User: The target is the crAss001_48 related protein from Limosilactobacillus.

Target sequence: MSNKELLDKIMVEKADLDSKLGRLEKFIRSSKFYDLLLQHRHVLLEQYKAMGSYSVALLERIILVRQEMGVFGNEDNRPSEYVSNTEEK

Starting nanobody: QVQLQESGGGLVQAGGSLRLSCTVSGRTEDIFAMGWFRQAAGKGREFVAAMFWLAGNAYHTDSVKGRFTISKDSAKNTMYLQMNSLKPEDTAVYYCAHKSDGTVNFRSVDYDNWGQGTQVTVSS

Computed backbone of the complex, before any changes:
């Protein structure tokens, strides 16, 4: 599989994931979400968080594959990601 | 419909710290992600850090990883950027921005509304 074919596949997967993430977010913000039991609300929020992290990982893969495709004539810096504390005060 | 206001910028010596704040008001229910960007004189806007507003997942560009931390206080609708070990190359106008579109990206063109910016100047 060529880098271009791989890139296209990852981009399609990411677009589909982002669409699902957006729909889940709309549900979580809706009044119907608060009709759910607390345990269900908690798990859906964890699912949303996991889907977001998955999308960021796919973005990183897209960037890396693009950099490899450019290696023949270009030099690029790779971005990196890490999960940081989101503490509320 | 979303209003953003940055504060906390200033002049600091290299190695010092600053904490930027971004107060969010208006239709905050539409916010998918918040981000910090910066623009040095004569350059384009550069991604610094972002977070998903509901889940709080945070992501940082390589040049600030380990030195800058994005966080929020949901009760105050305020996002923060804690900047430690500041370097002269961190000198820039810092902007907060939001996006409502559910696509996950860190490009400035994908963000909908922006604050006015706050100047951070790091002297050697």
């Amino acid at each position: 599989m060529s880098n271009k074919e791989l890139l296209d596949k990852i981009m399609v997967e990411k677009a589909d994931l982002d669409s699902k993430l957006g729909r889940l977010e709309k549900f979580i913000r809706s009044s119907k979400f608060y009709d759910l039991l607390l345990q269900h609300r908690h798990v859906l929020l964890e699912q949303y968080k996991a889907m977001g992290s998955y999308s960021v990982a796919l973005l990183e893969r897209i960037i890396l594959v693009r950099q490899e495709m450019g290696v023949f004539g270009n030099e690029d810096n790779r971005p990196s990601e890490y999960v940081s504390n989101t503490e509320e005060k | 419909q979303v209003q953003l206001q940055e504060s906390g910028g200033g002049l600091v010596q290299a190695g010092g710290s600053l904490r930027l704040s971004c107060t969010v008001s208006g239709r905050t229910e539409d916010i998918f992600a918040m981000g910090w960007f910066r623009q040095a004189a004569g350059k384009g806007r550069e991604f610094v850090a972002a977070m998903f507003w509901l889940a709080g997942n945070a992501y940082h560009t390589d040049s600030v990883k380990g030195r800058f931390t994005i966080s929020k206080d949901s009760a105050k609708n305020t996002m923060y950027l804690q900047m430690n070990s500041l370097k002269p190359e961190d000198t820039a106008v810092y902007y907060c921005a939001h996006k409502s579109d559910g696509t996950v990206n860190f490009r400035s063109v994908d963000y909908d509304n922006w604050g006015q910016g706050t100047q951070v100047t790091v002297s050697s």

All structures and effects on binding here are computed predictions, not measurements.

What do I31L in the binder's CDR1 and Y59D in its CDR2 do?

Model: They are predicted to impair binding severely. Originally, I31's backbone hydrogen-bonds to target R29, and Y59 rests against target V56. The variant cannot be placed reliably, but a charged aspartate plausibly makes a poor partner for valine.

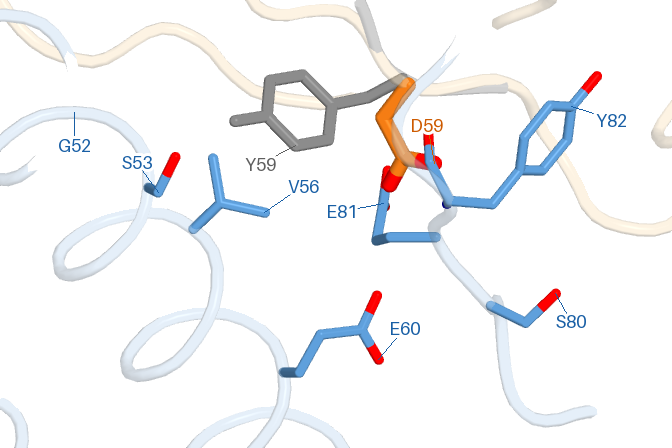
Y59D is overlaid on the earlier pose near target S53, V56 and E60, with the old side chain gray, the new one orange and target residues blue. Here and below, any dashes link polar atoms that lie close in one sampled model; only those that persist from model to model count as bonds in the text.

User: What about I31V with A55N in CDR2?

Model: Predicted affinity is lower than the starting design's. A55 lies against target Y48, where a larger, polar asparagine may fit badly, though the new pose is too uncertain to tell.

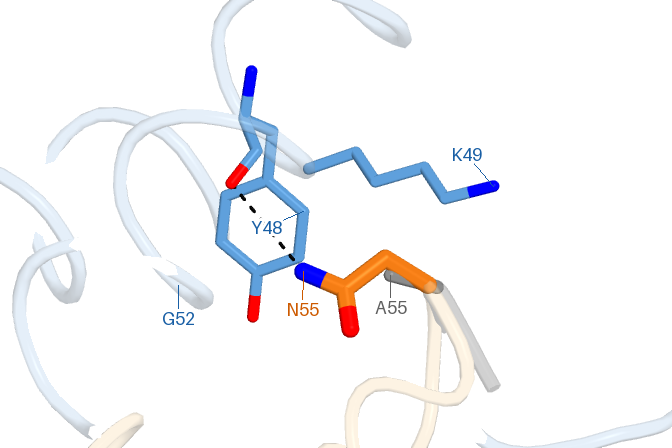
A55N is shown with target Y48, K49 and G52.

User: And I31N with Y59I?

Model: This variant is predicted to bind much more weakly. Position 31 turns polar, and the aromatic ring beside target V56 disappears. Either could matter, and there is no dependable structure to consult.

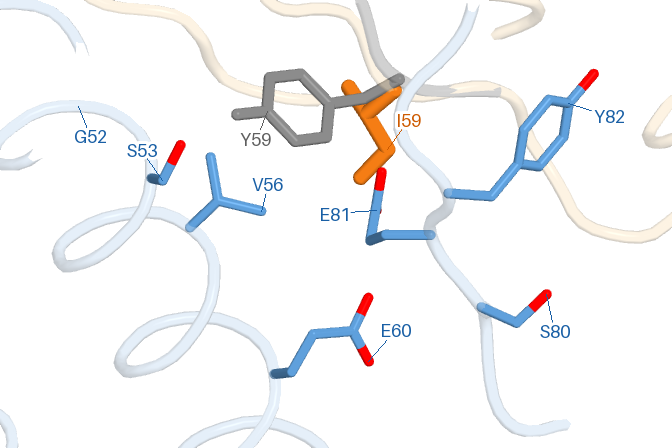
Y59I is overlaid on the earlier pose near target S53 and V56.

User: How does A58W in CDR2 fare with F106Y in CDR3?

Model: The pair is computed to be very unfavorable, so the start remains the working design. A58 has no stable target contact, and F106 grazes target L59. The added bulk or hydroxyl may be hard to accommodate, but the new contacts are unresolved.

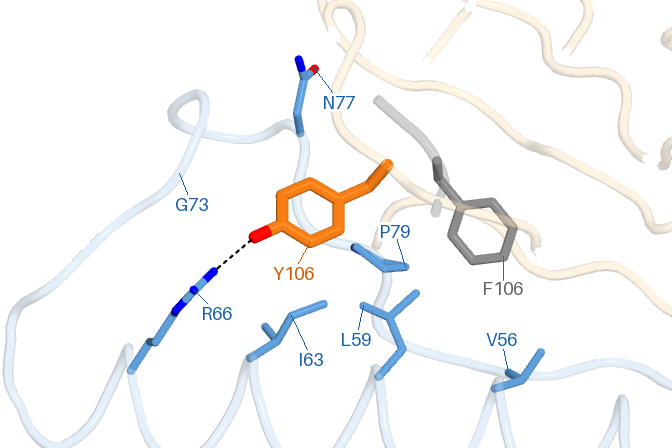
F106Y is shown with target V56, L59 and I63.

User: What happens with F52L in CDR2 and T103S in CDR3?

Model: The nanobody is predicted to bind more tightly, and both mutations are kept. Binder F52 only brushes target G52 and V56, whereas leucine settles against target Y48. Position 103 skims target D18 either way. As the pose shifts, binder L54 reaches target I28, and binder Y59 replaces N57 in hydrogen-bonding to target S53. The smaller leucine may let CDR2 seat better, although its effect is not isolated.

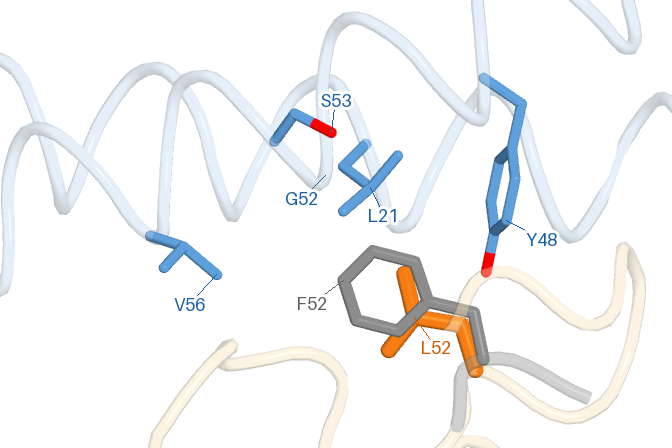
F52L is shown with target Y48, G52 and V56.

User: From there, what do Y59L and F106M do?

Model: Predicted affinity is far lower, with no trustworthy pose. In the working design, Y59 contacts target S53, V56 and E81, while F106 meets target V56, L59 and P79. Losing both rings, and the hydroxyl available to S53's backbone, probably loosens that fit.

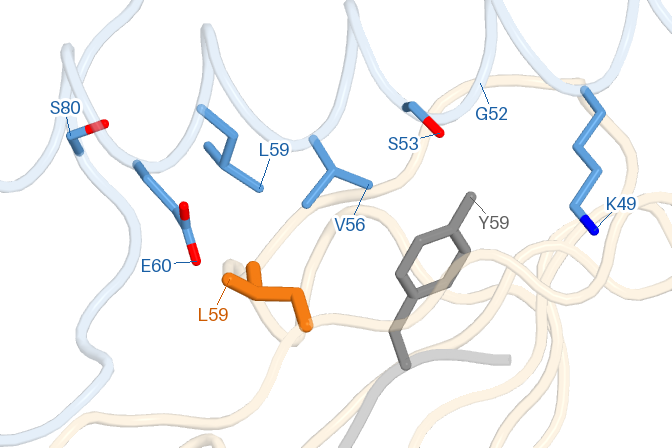
Y59L is shown with target S53 and V56.

User: How about E29R and F32L, both in CDR1?

Model: They are predicted to impair binding greatly, and the binder sits differently. Its position 29 keeps a backbone hydrogen bond to target R29, though the charges are now alike. F32 covers target L21 and E25, but leucine reaches only E25. Repulsion or lost hydrophobic contact could be responsible.

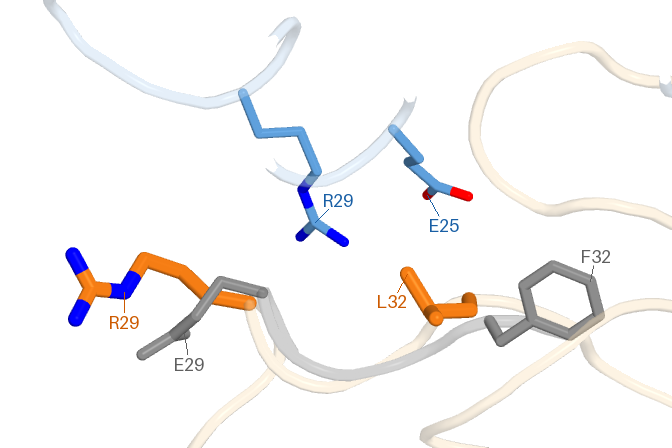
F32L and E29R are shown near target E25 and R29, with the old binder overlaid on the new pose.

User: What comes of G102F and V104I in CDR3?

Model: This round is computed to be favorable, and both mutations join the working design. G102 hardly reaches target D18, while phenylalanine spreads across target G22, E25 and K26. I104 retains the backbone hydrogen bonds to target K14 and D18 and the contact with S55, adding L21 and G52. Target glycines leave room on the helix surfaces that these larger side chains may fill, apparently outweighing binder Y59's lost contacts with target S53.

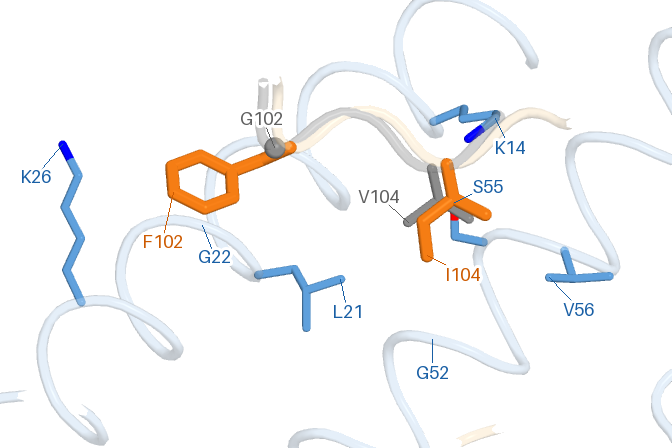
V104I and G102F are shown with target L21, G22, K26 and G52.

User: And I31V combined with Y59W?

Model: Predicted affinity is higher, so both carry forward. V31 preserves the backbone bond to target R29. W59 stays on target V56 and trades E81 for G52, whose exposed surface may suit a broad, flat ring. I31V also appears in an unfavorable round, which points toward tryptophan without proving it.

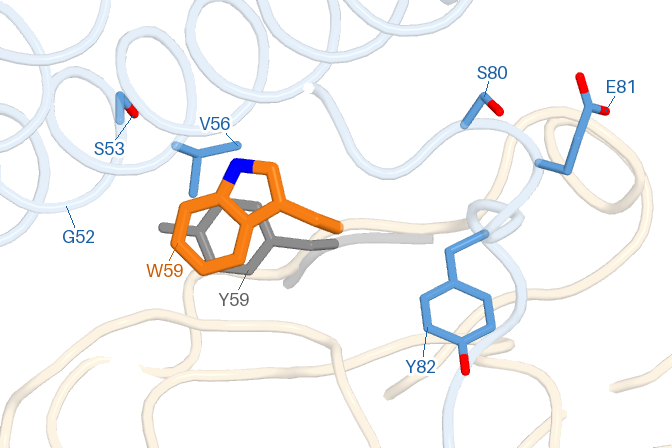
Y59W is shown with target G52, V56 and E81.

User: What about L54Y in CDR2 with F106L?

Model: Binding is predicted to be much weaker. Y54 keeps target I28 and gains R29 but gives up E25 and Y48, while L106 holds target L59 and loses V56. The shifted pose also breaks binder V31's backbone bond. Tyrosine may be too large for its site, or leucine too small for the other.

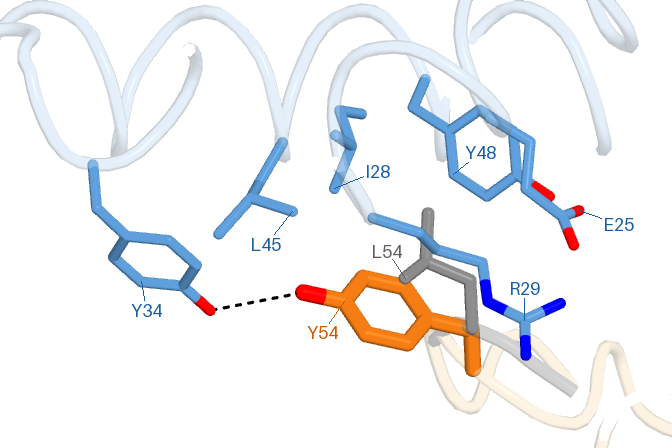
L54Y is shown with target E25, I28, R29 and Y48.

User: How do N105D and F106Y in CDR3 fare?

Model: They are predicted to impair binding. Position 105 still just grazes target L59, and Y106 slides from target V56 and L59 to L59 and I63. Binder N57 gains hydrogen bonds, but W59 loses target G52 and I104 loses target L21, suggesting that the packing matters more.

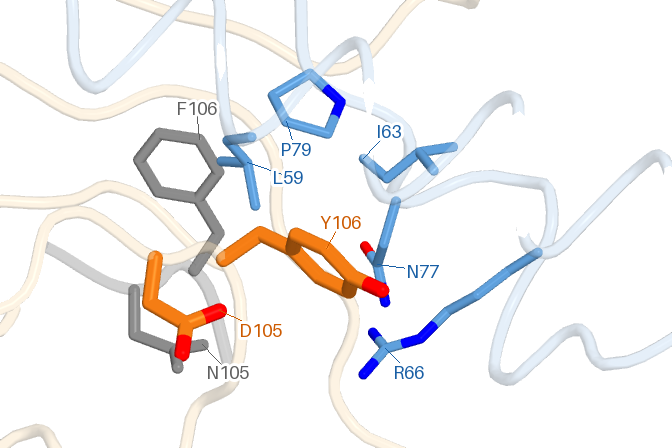
F106Y and N105D are shown near target L59 and I63, with the old binder overlaid on the new pose.

User: And F32H with W59N?

Model: That is computed to be highly unfavorable. No reliable pose emerges, but smaller, more polar side chains probably cannot replace F32 on target L21 and E25, or W59 on target G52 and V56.

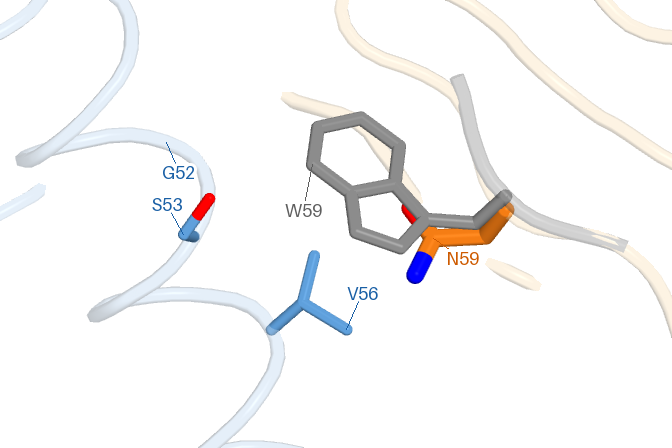
W59N is overlaid on the earlier pose near target G52, S53 and V56.

User: What do F32Y and I104S do?

Model: Predicted affinity drops sharply, and the binder's placement is uncertain. Serine could still make I104's backbone bonds but lacks the bulk to cover target L21, G52 and S55. Tyrosine may also bring a hydroxyl too near the nonpolar L21.

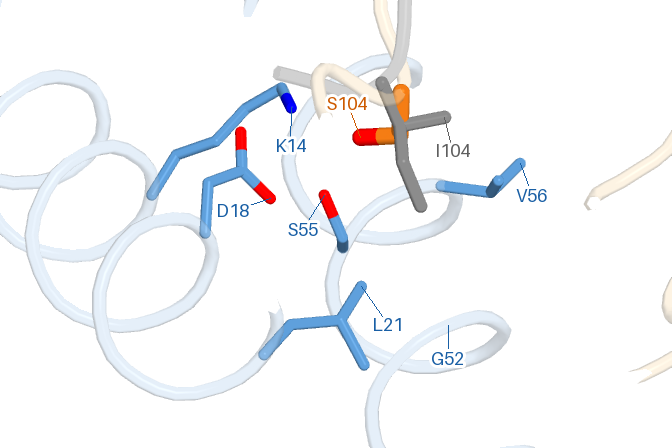
I104S is overlaid on the earlier pose near target L21, G52 and S55.

User: What about F102T with F106N?

Model: The variant is predicted to bind far more weakly. T102 hydrogen-bonds to the backbone of target D18 and G22 and touches L21, but leaves E25 and K26. N106 makes only glancing contacts, and the shift costs binder I104 its bond to target D18. The new polar bonds seem a poor exchange for two aromatic rings.

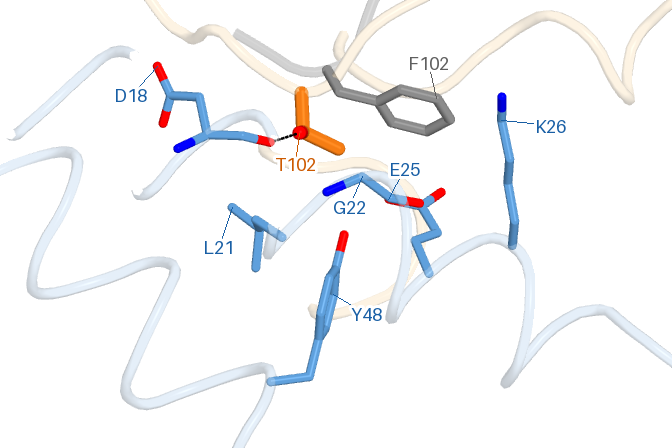
F102T is shown with target D18, G22, E25 and K26.

User: And F32V with S108Y in CDR3?

Model: These mutations are computed to be strongly unfavorable. Position 108, previously without a steady partner, reaches target E75. However, V32 loses target L21 and binder L52 loses target Y48, so a peripheral gain apparently cannot offset central losses.

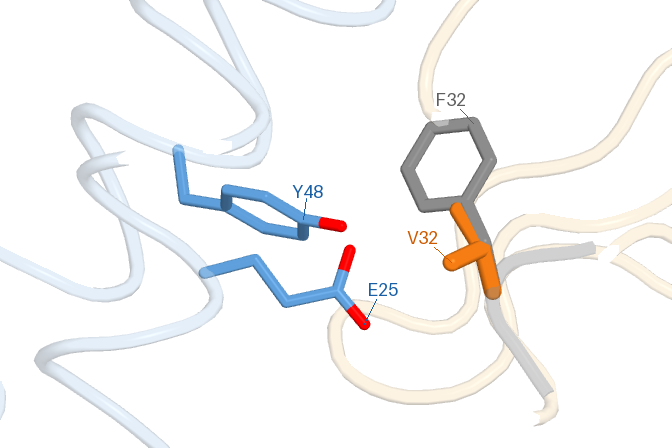
F32V is shown near target E25 and Y48, with the old binder overlaid on the new pose.

User: How does F32I fare with S103D?

Model: Predicted affinity is much lower. In a shifted pose, I32 leaves target L21 and E25 and merely brushes Y48. D103 forms a salt bridge with target K14 but sits near the negatively charged D18, which may cancel the benefit.

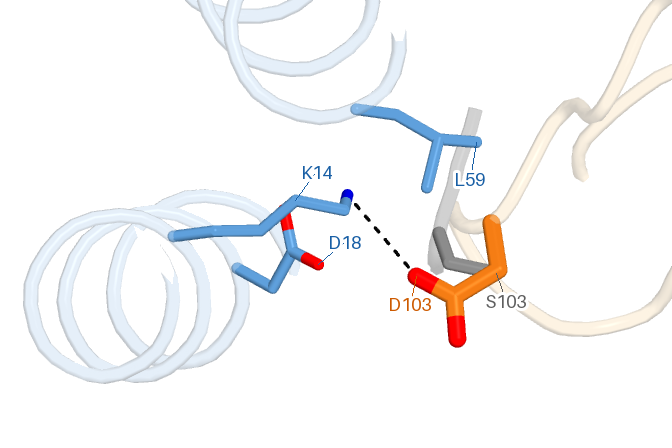
S103D is shown near target K14 and D18, with the old binder overlaid on the new pose.

User: What happens with V109Y and D112P in CDR3?

Model: Predicted binding is essentially unchanged, and neither is kept. Neither position steadily contacts the target before or after, which may explain it. New contacts from binder L54 to target R29 and binder G56 to target T86 bring no evident gain.

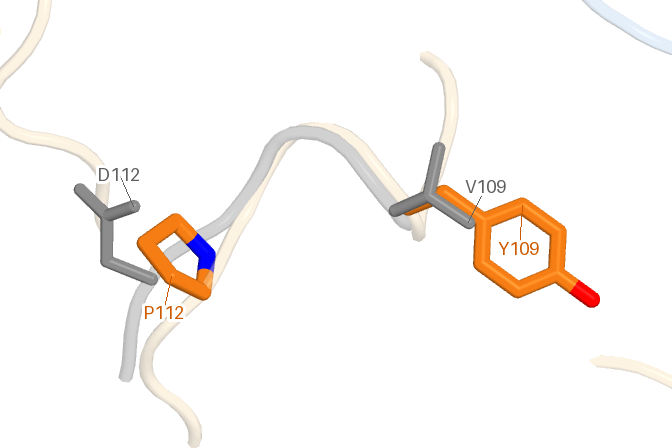
V109Y and D112P are shown with the old binder overlaid on the new pose and no target residue close enough to draw.

User: Which design is best overall?

Model: The working design carrying I31V, F52L, Y59W, G102F, T103S and V104I. It is predicted to bind far more tightly than the start, with a confidently modelled interface.

Final sequence: QVQLQESGGGLVQAGGSLRLSCTVSGRTEDVFAMGWFRQAAGKGREFVAAMLWLAGNAWHTDSVKGRFTISKDSAKNTMYLQMNSLKPEDTAVYYCAHKSDFSINFRSVDYDNWGQGTQVTVSS

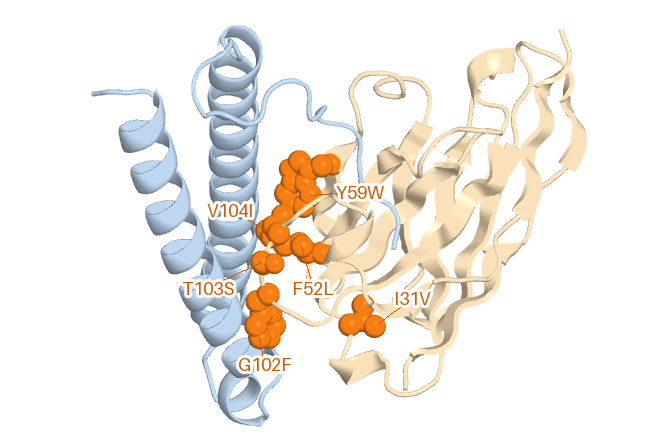
The final complex is shown with the target pale blue, the binder pale orange and side chains that differ from the start as orange spheres.

User: What does this target want from a binder?

Model: The predictions favor hydrophobic coverage of its helices. Aromatic rings suit binder position 32 against target L21 and E25, 59 against G52 and V56, 102 across G22, E25 and K26, and 106 against V56 and L59. Leucines suit binder positions 52 and 54 around target Y48, and isoleucine suits 104 between target L21, G52 and S55. Backbone hydrogen bonds tie binder 104 to target K14 and D18, and binder 31 to target R29.

Every round replacing binder F32 or F106, even with tyrosine, is predicted to weaken binding, though paired mutations leave individual blame uncertain. The predictions also argue against smaller, nonaromatic residues at binder position 59, and against trading central packing for polar bonds or peripheral contacts.